# Mutating a minibinder against ribosomal RNA small subunit methyltransferase G

The target is ribosomal RNA small subunit methyltransferase G from Chlorobiales.

Target sequence: MDRAELELVTYWTEKHGAELSNAQLERLWNYAEMILEWNQNVNLVSRKDAHTVMLKHILHSLTMGFFHAFKTDESVLDIGTGGGLPGIPLAIAYPETRFLLIDSVGKKINATRDMAMRLGLKNVRTLKARAEDLKKEKFHTVVSRQVTTLKKLCDWARPLLMDGGTLICLKGGDIDEEIEEALVYGATHLCFPEHVETHSVEFLGERFLQKYVLVAS

Starting binder: GPRLVEKRRDPDDPRRYTYRVTEAAYRRFTARWKREGLVGTDAARRALRRLRRRVPDMRDFVVRQLGLEDEELDDEDREQYRAWRAAQ

In silico complex, binder last:
């Protein structure tokens, strides 16, 4: 891992109005090291991504904050968090926002719980669960890096969102057809989403060509 | 076939796009609701809430074309529609 990548994180977060303290930057660095440590025995990130975790996963997760203002006491659910992505980077960056990170895979949520504890994150809860099994709690915002369709993410998020709530996800490649399917299905079955905004993040460099933050509401 | 979703580039941000269901698609969906007997159901009520937030003409179109009466709308739906209209 290269400290120059952390400087890129600093540069881009400052450019989008989020100045991270030295303590927050150190927590992001420590988190990246913990991911690599856990990844030796639990598949949290691909082997190809191990040398670029800070940029490909952590910075990419933080771009959600470029297009959504995470507020004090806002409640956020991270569906399919895996090793804590995007939830842990966001929790480090927005310490006054509350996060619940869920994954159905026990080994992954155990790793995420360990990392959140060792990072001292007081705004993070973890739970082994599927989205379909959450019953009583509603959230202002749902975030996800889950590799699935936007239609499926909307289906999971709809019953868990407060009225006027938002789903934010990271997508790559050709997304037009996927967005169309989610909007049509939403209009006919879910009452959600009514619109989808896409924000290209290719300004971050070649690694982010055809990468997007999608904001569905 | 007719487009069901429109994609618009933000005039002030070339990296931002917004996708929405077209008016033609909404008309097709309301005709489907009528054929499938969904008028006056929870599904039609939910769809009406979505339409009233987006396009007031579309809500009025749905009411007239599907024969929905005011008694098929709850008080919250009517209040939100009136507030939206007043804000235009």
């Amino acid at each position: 891992m290269d400290r120059a990548e952390l400087e890129l994180v600093t540069y881009w977060t400052e450019k989008h109005g989020a100045e991270l303290s030295n303590a927050q930057l150190e927590r992001l660095w420590n988190y990246a090291e913990m991911i690599l440590e856990w990844n030796q025995n639990v598949n949290l990130v691909s082997r190809k991504d191990a040398h670029t975790v800070m940029l490909k996963h952590i910075l990419h997760s933080l771009t959600m904050g470029f297009f959504h203002a995470f507020k004090t006491d806002e409640s956020v659910l991270d569906i399919g968090t895996g090793g804590g992505l995007p939830g842990i980077p966001l929790a480090i960056a927005y310490p006054e926002t509350r996060f619940l990170l869920i994954d159905s895979v026990g080994k992954k949520i155990n790793a995420t719980r360990d990392m959140a504890m060792r990072l001292g994150l007081k705004n993070v809860r973890t739970l082994k669960a599927r989205a379909e099994d959450l019953k009583k709690e509603k959230f202002h915002t749902v975030v996800s890096r889950q590799v699935t369709t936007l239609k499926k993410l909307c289906d999971w998020a709809r019953p868990l969102l407060m009225d006027g709530g938002t789903l934010i996800c990271l997508k790559g490649g050709d997304i037009d057809e996927e967005i169309e399917e989610a909007l049509v299905y939403g209009a006919t079955h879910l009452c959600f989403p009514e619109h989808v905004e896409t924000h290209s993040v290719e300004f971050l460099g070649e690694r982010f060509l055809q990468k997007y933050v999608l904001v569905a509401s | 076939g007719p487009r069901l979703v429109e994609k618009r580039r933000d005039p002030d941000d070339p990296r931002r796009y917004t996708y929405r269901v077209t008016e033609a698609a909404y008309r097709r969906f309301t005709a489907r609701w009528k054929r499938e007997g969904l008028v006056g159901t929870d599904a039609a009520r939910r769809a009406l809430r979505r339409l009233r937030r987006r396009v007031p003409d579309m809500r009025d179109f749905v009411v007239r074309q599907l024969g929905l009466e005011d008694e098929e709308l709850d008080d919250e739906d009517r209040e939100q529609y009136r507030a939206w209209r007043a804000a235009q």

All structures and outcomes here are computed predictions, with no experiment to confirm them.

## The helical face

Trial 1 is Arg54→His, in the binder's second helix, and it is predicted to bind better than the starting design. The arginine has no stable partner, while histidine rests against target His195 and Ser217, and binder Val21 picks up target Ala187. A compact, mostly neutral ring may settle here more readily than a long, charged chain. This becomes the current lead.

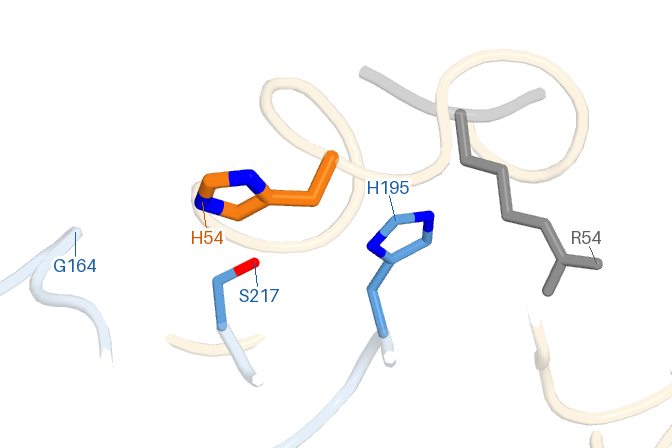
Arg54→His near target Gly164, His195 and Ser217, with the old side chain gray, the new one orange and target residues blue. Throughout, dashed lines are the polar contacts of just the one model drawn; the text goes by what most predictions agree on, which may be fewer bonds.

Trial 2 is Trp33→Ser, in the first helix, and predicted binding goes down. Tryptophan hydrogen bonds to the backbone of target Ala187 and lies against target Leu190. The serine variant has no reliable docked position, plausibly because so small a residue can neither reach that backbone nor cover the leucine. Trp33 stays.

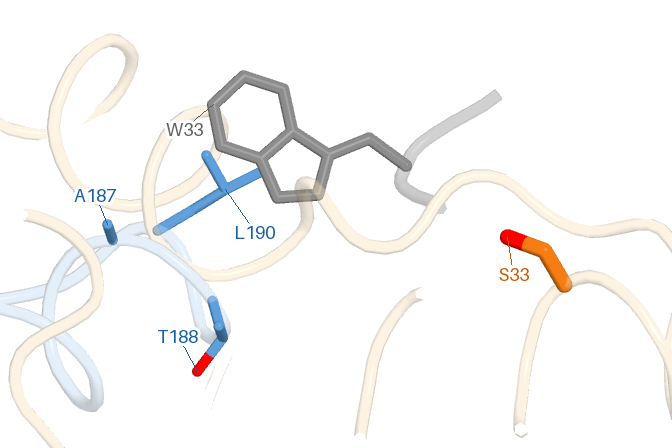
Trp33→Ser with target Ala187, Thr188 and Leu190.

After His54→Glu in trial 3, predicted affinity is reduced. The histidine's contacts with target His195 and Ser217 give way to an uncertain binding mode. The target's nearby acidic residues, Asp163 and Glu194, may make a negative charge unwelcome. The current lead keeps His54.

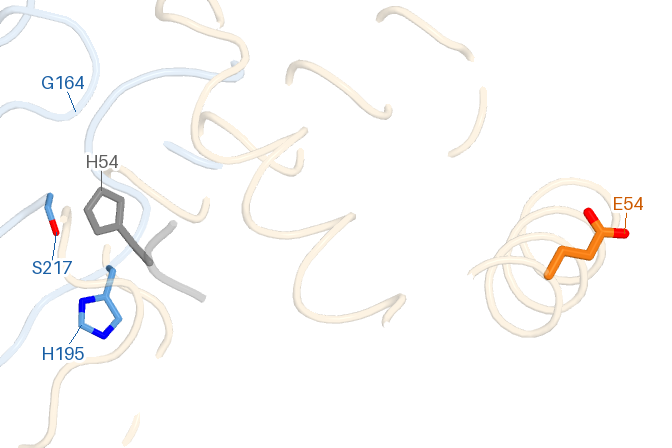
His54→Glu with target Gly164, His195 and Ser217.

## The N-terminal loop and first strand

With Lys7→Tyr in place for trial 4, predicted binding falls sharply. This first-strand lysine forms a salt bridge with target Asp176, and without it the binder cannot be placed with confidence. Tyrosine has no positive charge to offer, which suggests that the ion pair is an important anchor. Lys7 is retained.

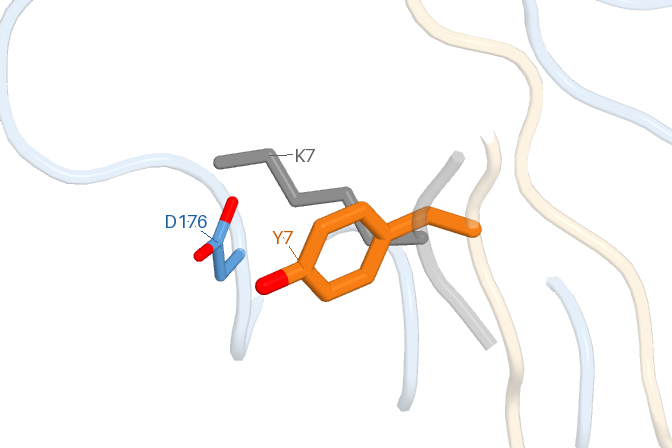
Lys7→Tyr beside target Asp176.

Trial 5, Leu4→Tyr, is predicted to bind worse than the current lead. Both side chains reach from the N-terminal loop to target Val184, so the contacts alone don't explain the loss. Leucine may simply fit that small nonpolar surface better, and it stays.

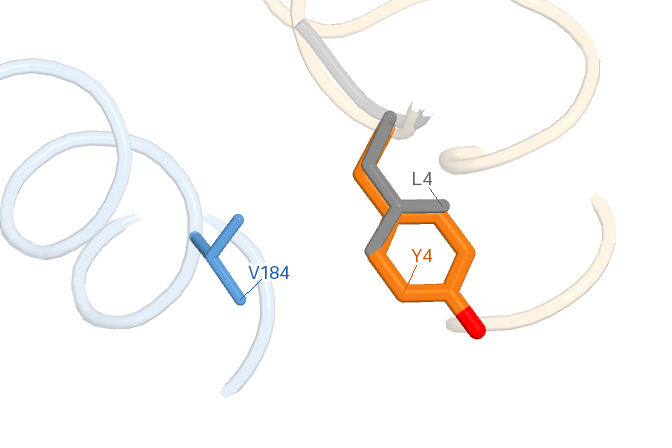
Leu4→Tyr beside target Val184.

## Along the helices and the adjoining loop

In trial 6, Ala47→Tyr in the second helix, predicted binding goes up. Oddly, alanine touches target Leu190, while tyrosine finds no consistent partner in this model. Elsewhere, binder Arg20 gains contact with target His195 and binder Val21 loses target Ala187. None of this clearly accounts for the gain, but Tyr47 joins the current lead.

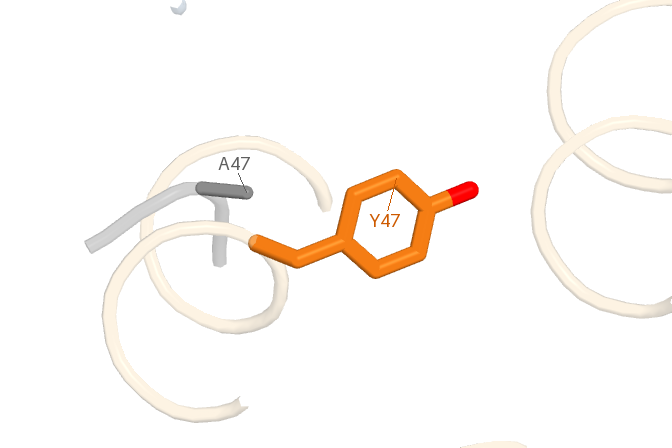
Ala47→Tyr, with no target residue close enough to draw.

Predicted affinity drops after trial 7, Arg46→Tyr, one position earlier in that helix. Tyrosine preserves the arginine's contact with target Cys191 and adds a hydrogen bond to target Arg158, while binder Arg50 gains a salt bridge to target Glu194. The contacts look favorable and leave the decline unexplained, so extra bonds are no guarantee of a better result. Arg46 remains.

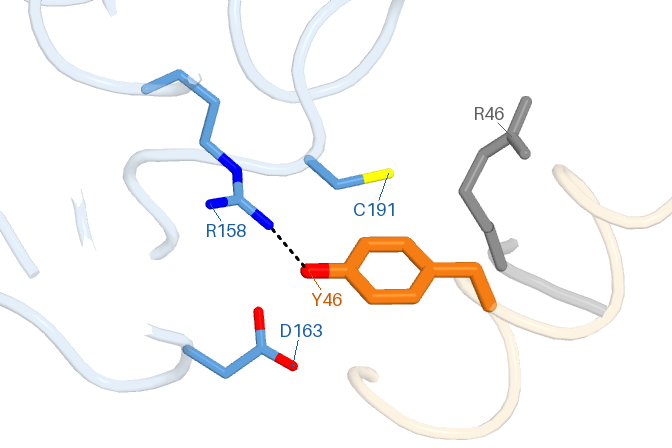
Arg46→Tyr with target Arg158, Asp163 and Cys191.

With trial 8's Arg28→Ala, predicted binding stays level. Neither residue at this first-helix position engages the target consistently, although binder Val21 regains target Ala187. The arginine appears dispensable in the modelled complex, but removing it brings no advantage and the current lead stands.

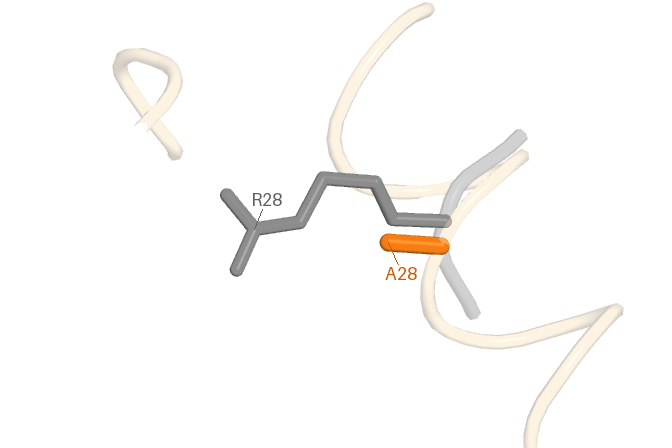
Arg28→Ala, with no target residue within drawing range.

Relative to the current lead, Phe29→Ala in trial 9 is expected to bind about the same. Phenylalanine lies across target Ala187 and Thr188, whereas alanine reaches only Thr188. Binder Arg32 newly touches target His189, which may compensate, or the ring may contribute little to begin with. The mutation is not carried forward.

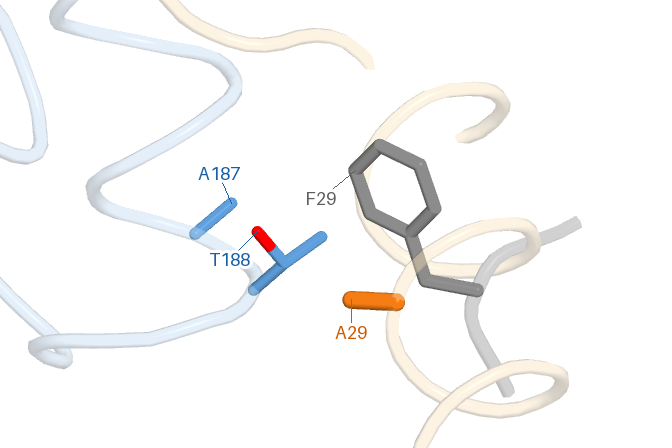
Phe29→Ala with target Ala187 and Thr188.

For trial 10, Arg46→Asn, predicted binding stays put. The shorter side chain gives up target Cys191, while binder Tyr47 comes against target Thr188. Position 46 therefore seems to need neither its positive charge nor that contact, even though tyrosine fares poorly there. The current lead is unchanged.

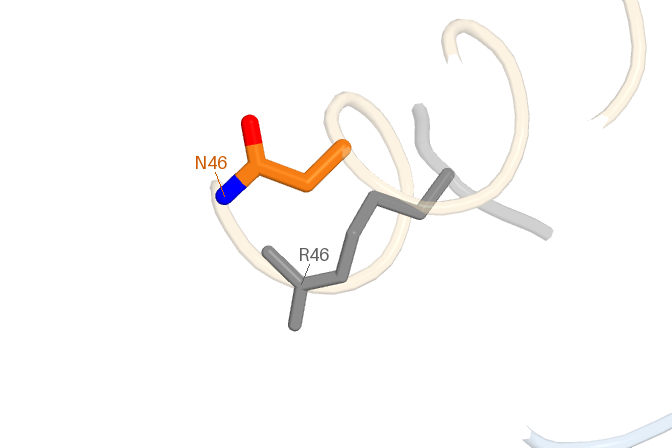
Arg46→Asn, with no target residue near enough to show.

Predicted affinity improves with Ala44→Leu, trial 11, also in the second helix. Neither side chain holds a steady contact with the target in this comparison, but other binder residues gain them. Arg20 forms a salt bridge with target Glu194, Val21 meets target Ala187, and Tyr47 hydrogen bonds to the Ala187 backbone. The larger hydrophobic residue may act indirectly by adjusting how the helix sits. This is the new current lead.

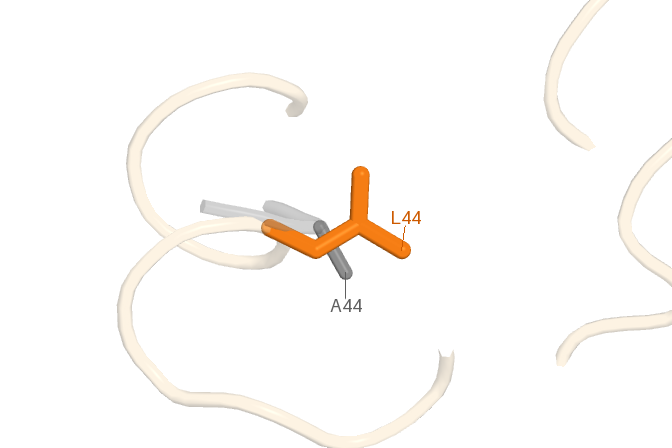
Ala44→Leu, with no target residue close enough to appear.

With Val55→Ile in trial 12, predicted binding holds steady. In the loop after the second helix, valine touches target Glu194, and isoleucine extends that contact to target Cys191. One extra methylene changes the chemistry very little, which likely explains the flat result. Val55 stays.

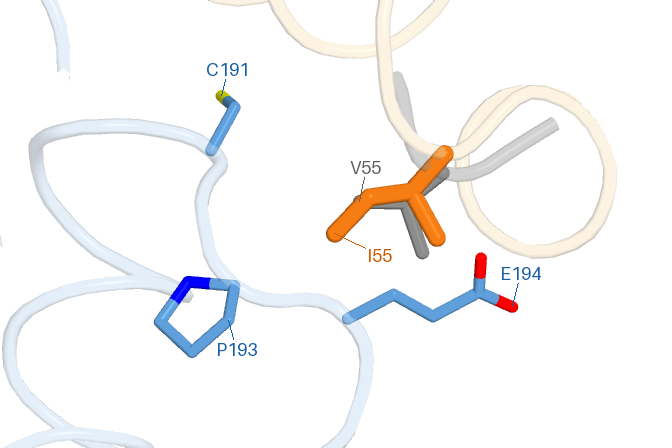
Val55→Ile with target Cys191, Pro193 and Glu194.

Trial 13, His54→Met, is predicted to bind about as well as the current lead, where the histidine now sits against target Asp163 and Cys191. Methionine keeps both and adds target Phe192, but binder Arg53 ends up near the like-charged target Arg158, possibly offsetting any benefit. Taken with arginine and glutamate, this suggests that position 54 prefers a largely uncharged side chain and does not require a ring. His54 is kept.

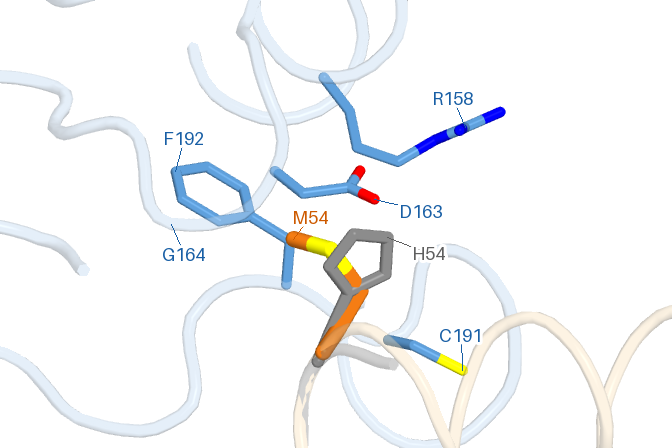
His54→Met with target Arg158, Asp163, Gly164, Cys191 and Phe192.

## Strand, helix and loop contacts

In trial 14, Val5→Asn in the first strand, predicted binding goes down steeply. Valine nestles against target Glu180 and Leu183, while asparagine hydrogen bonds to Glu180 and loses the leucine. A few contacts appear elsewhere, but binder Arg20 loses its salt bridge to target Glu194, and binder Phe29 and Trp33 lose target Val184 and Thr188, respectively. A polar bond seems a poor trade for hydrophobic packing here, and asparagine also favors strands less than valine does. Val5 stays.

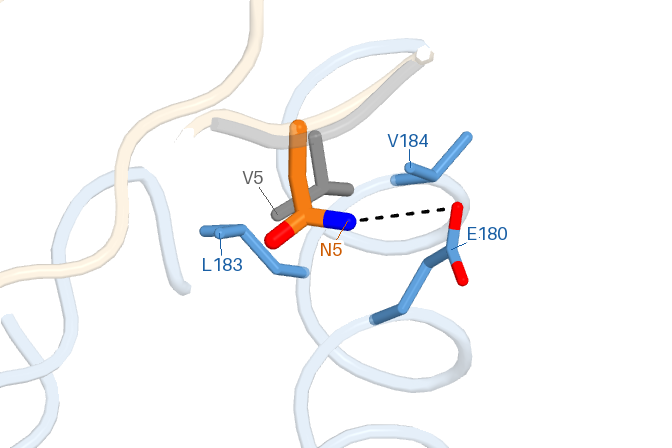
Val5→Asn with target Glu180, Leu183 and Val184.

Predicted affinity is essentially unchanged after trial 15, Arg53→Lys, in the second helix. Lysine maintains the salt bridge to target Asp163, though without arginine's additional packing against it. Either positive side chain apparently serves, and the current lead keeps arginine.

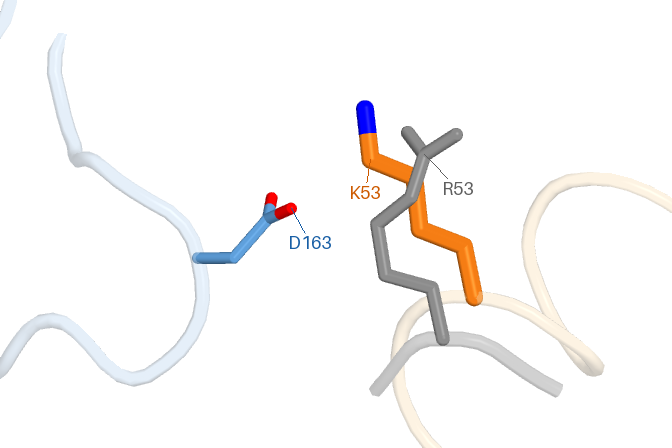
Arg53→Lys beside target Asp163.

With Val55→Tyr in trial 16, predicted binding rises substantially. Where valine touches target Glu194, tyrosine both leans against target His195 and hydrogen bonds to it. Binder Tyr19 gains packing on target Val196, and binder Phe29 and Trp33 engage target Ala187, the latter through a backbone hydrogen bond. Meanwhile, binder Arg20 loses target Glu194 and His195, and binder Val21 loses Ala187. Tyrosine's reach and polar tip, both missing from valine and isoleucine, plausibly explain the gain. Tyr55 enters the current lead.

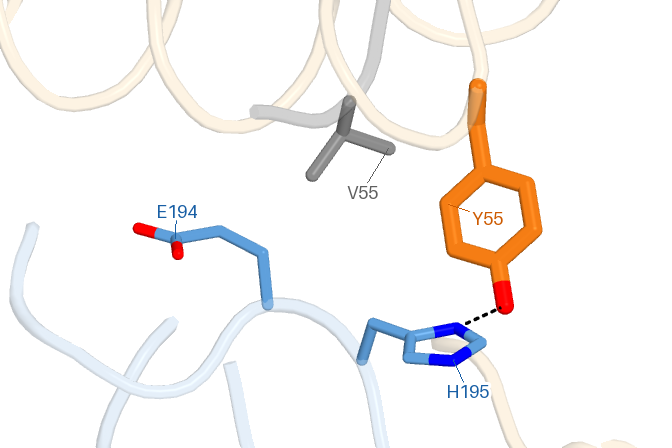
Val55→Tyr with target Glu194 and His195.

Trial 17, Trp33→Phe, is predicted to bind far worse than the current lead. Phenylalanine keeps neither the hydrogen bond to the target Ala187 backbone nor the contact with target Leu190. Binder Leu38 and Ala43 also lose Leu190, and binder Tyr19 loses its packing on target Val196. New contacts from binder Arg20, Val21 and Tyr26 do not make up for it. Since serine also falls short, the site seems to need the indole's combination of bulk and an NH donor. Trp33 is retained.

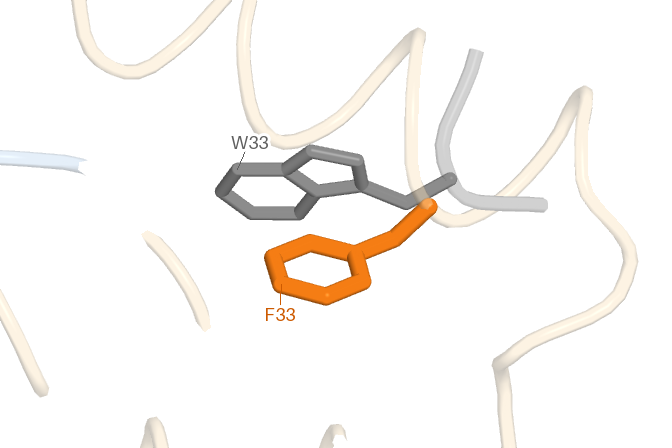
Trp33→Phe, with no target residue close enough to draw.

For Tyr47→Lys, trial 18, predicted binding stays about where it is. Tyrosine by now lies across target Ala187, Leu190, Cys191 and Glu194. Lysine still rests on Leu190 and Glu194, adds a salt bridge to Glu194, and hydrogen bonds to the backbone of target Gly186 and Cys191. Its long chain and charged tip seem to be an even trade for the ring, and the current lead keeps Tyr47.

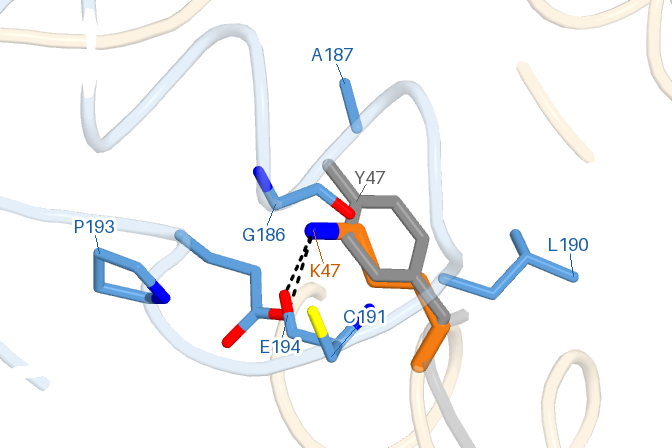
Tyr47→Lys with target Gly186, Ala187, Leu190, Cys191, Pro193 and Glu194.

## The whole interface

The best design is the one from trial 16, carrying Ala44→Leu, Ala47→Tyr, Arg54→His and Val55→Tyr. It is predicted to bind far better than the starting design, with a confidently modelled interface.

Final binder: GPRLVEKRRDPDDPRRYTYRVTEAAYRRFTARWKREGLVGTDALRRYLRRLRRHYPDMRDFVVRQLGLEDEELDDEDREQYRAWRAAQ

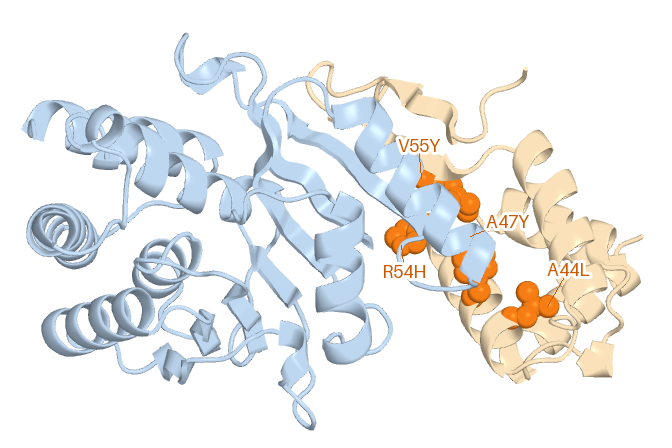
The final complex, with the target pale blue, the binder pale orange and side chains that differ from the start as orange spheres.

The predictions favor a binder that pairs with the target's strand and covers the neighboring helix and loop. Binder Arg15, Tyr17 and Tyr19 make backbone hydrogen bonds with target Ser200, Thr198 and Val196, though no trial tests those positions. Beside them, the models prefer a positive Lys7 for target Asp176, a nonpolar Val5 for target Leu183, and Leu4 for target Val184.

On the helical side, they favor Trp33 bonding to the target Ala187 backbone, with binder Leu38, Ala43, Leu44 and Tyr47 joining it around target Leu190. Position 47 accepts tyrosine or lysine, position 53 arginine or lysine opposite target Asp163, and position 54 histidine or methionine. Tyrosine at 55, reaching target His195, gives the largest predicted gain. Binder positions 28 and 29 tolerate alanine.

The predictions argue against shrinking Trp33, making position 5 polar, putting a charged residue at 54, or placing tyrosine at 4, 7 or 46.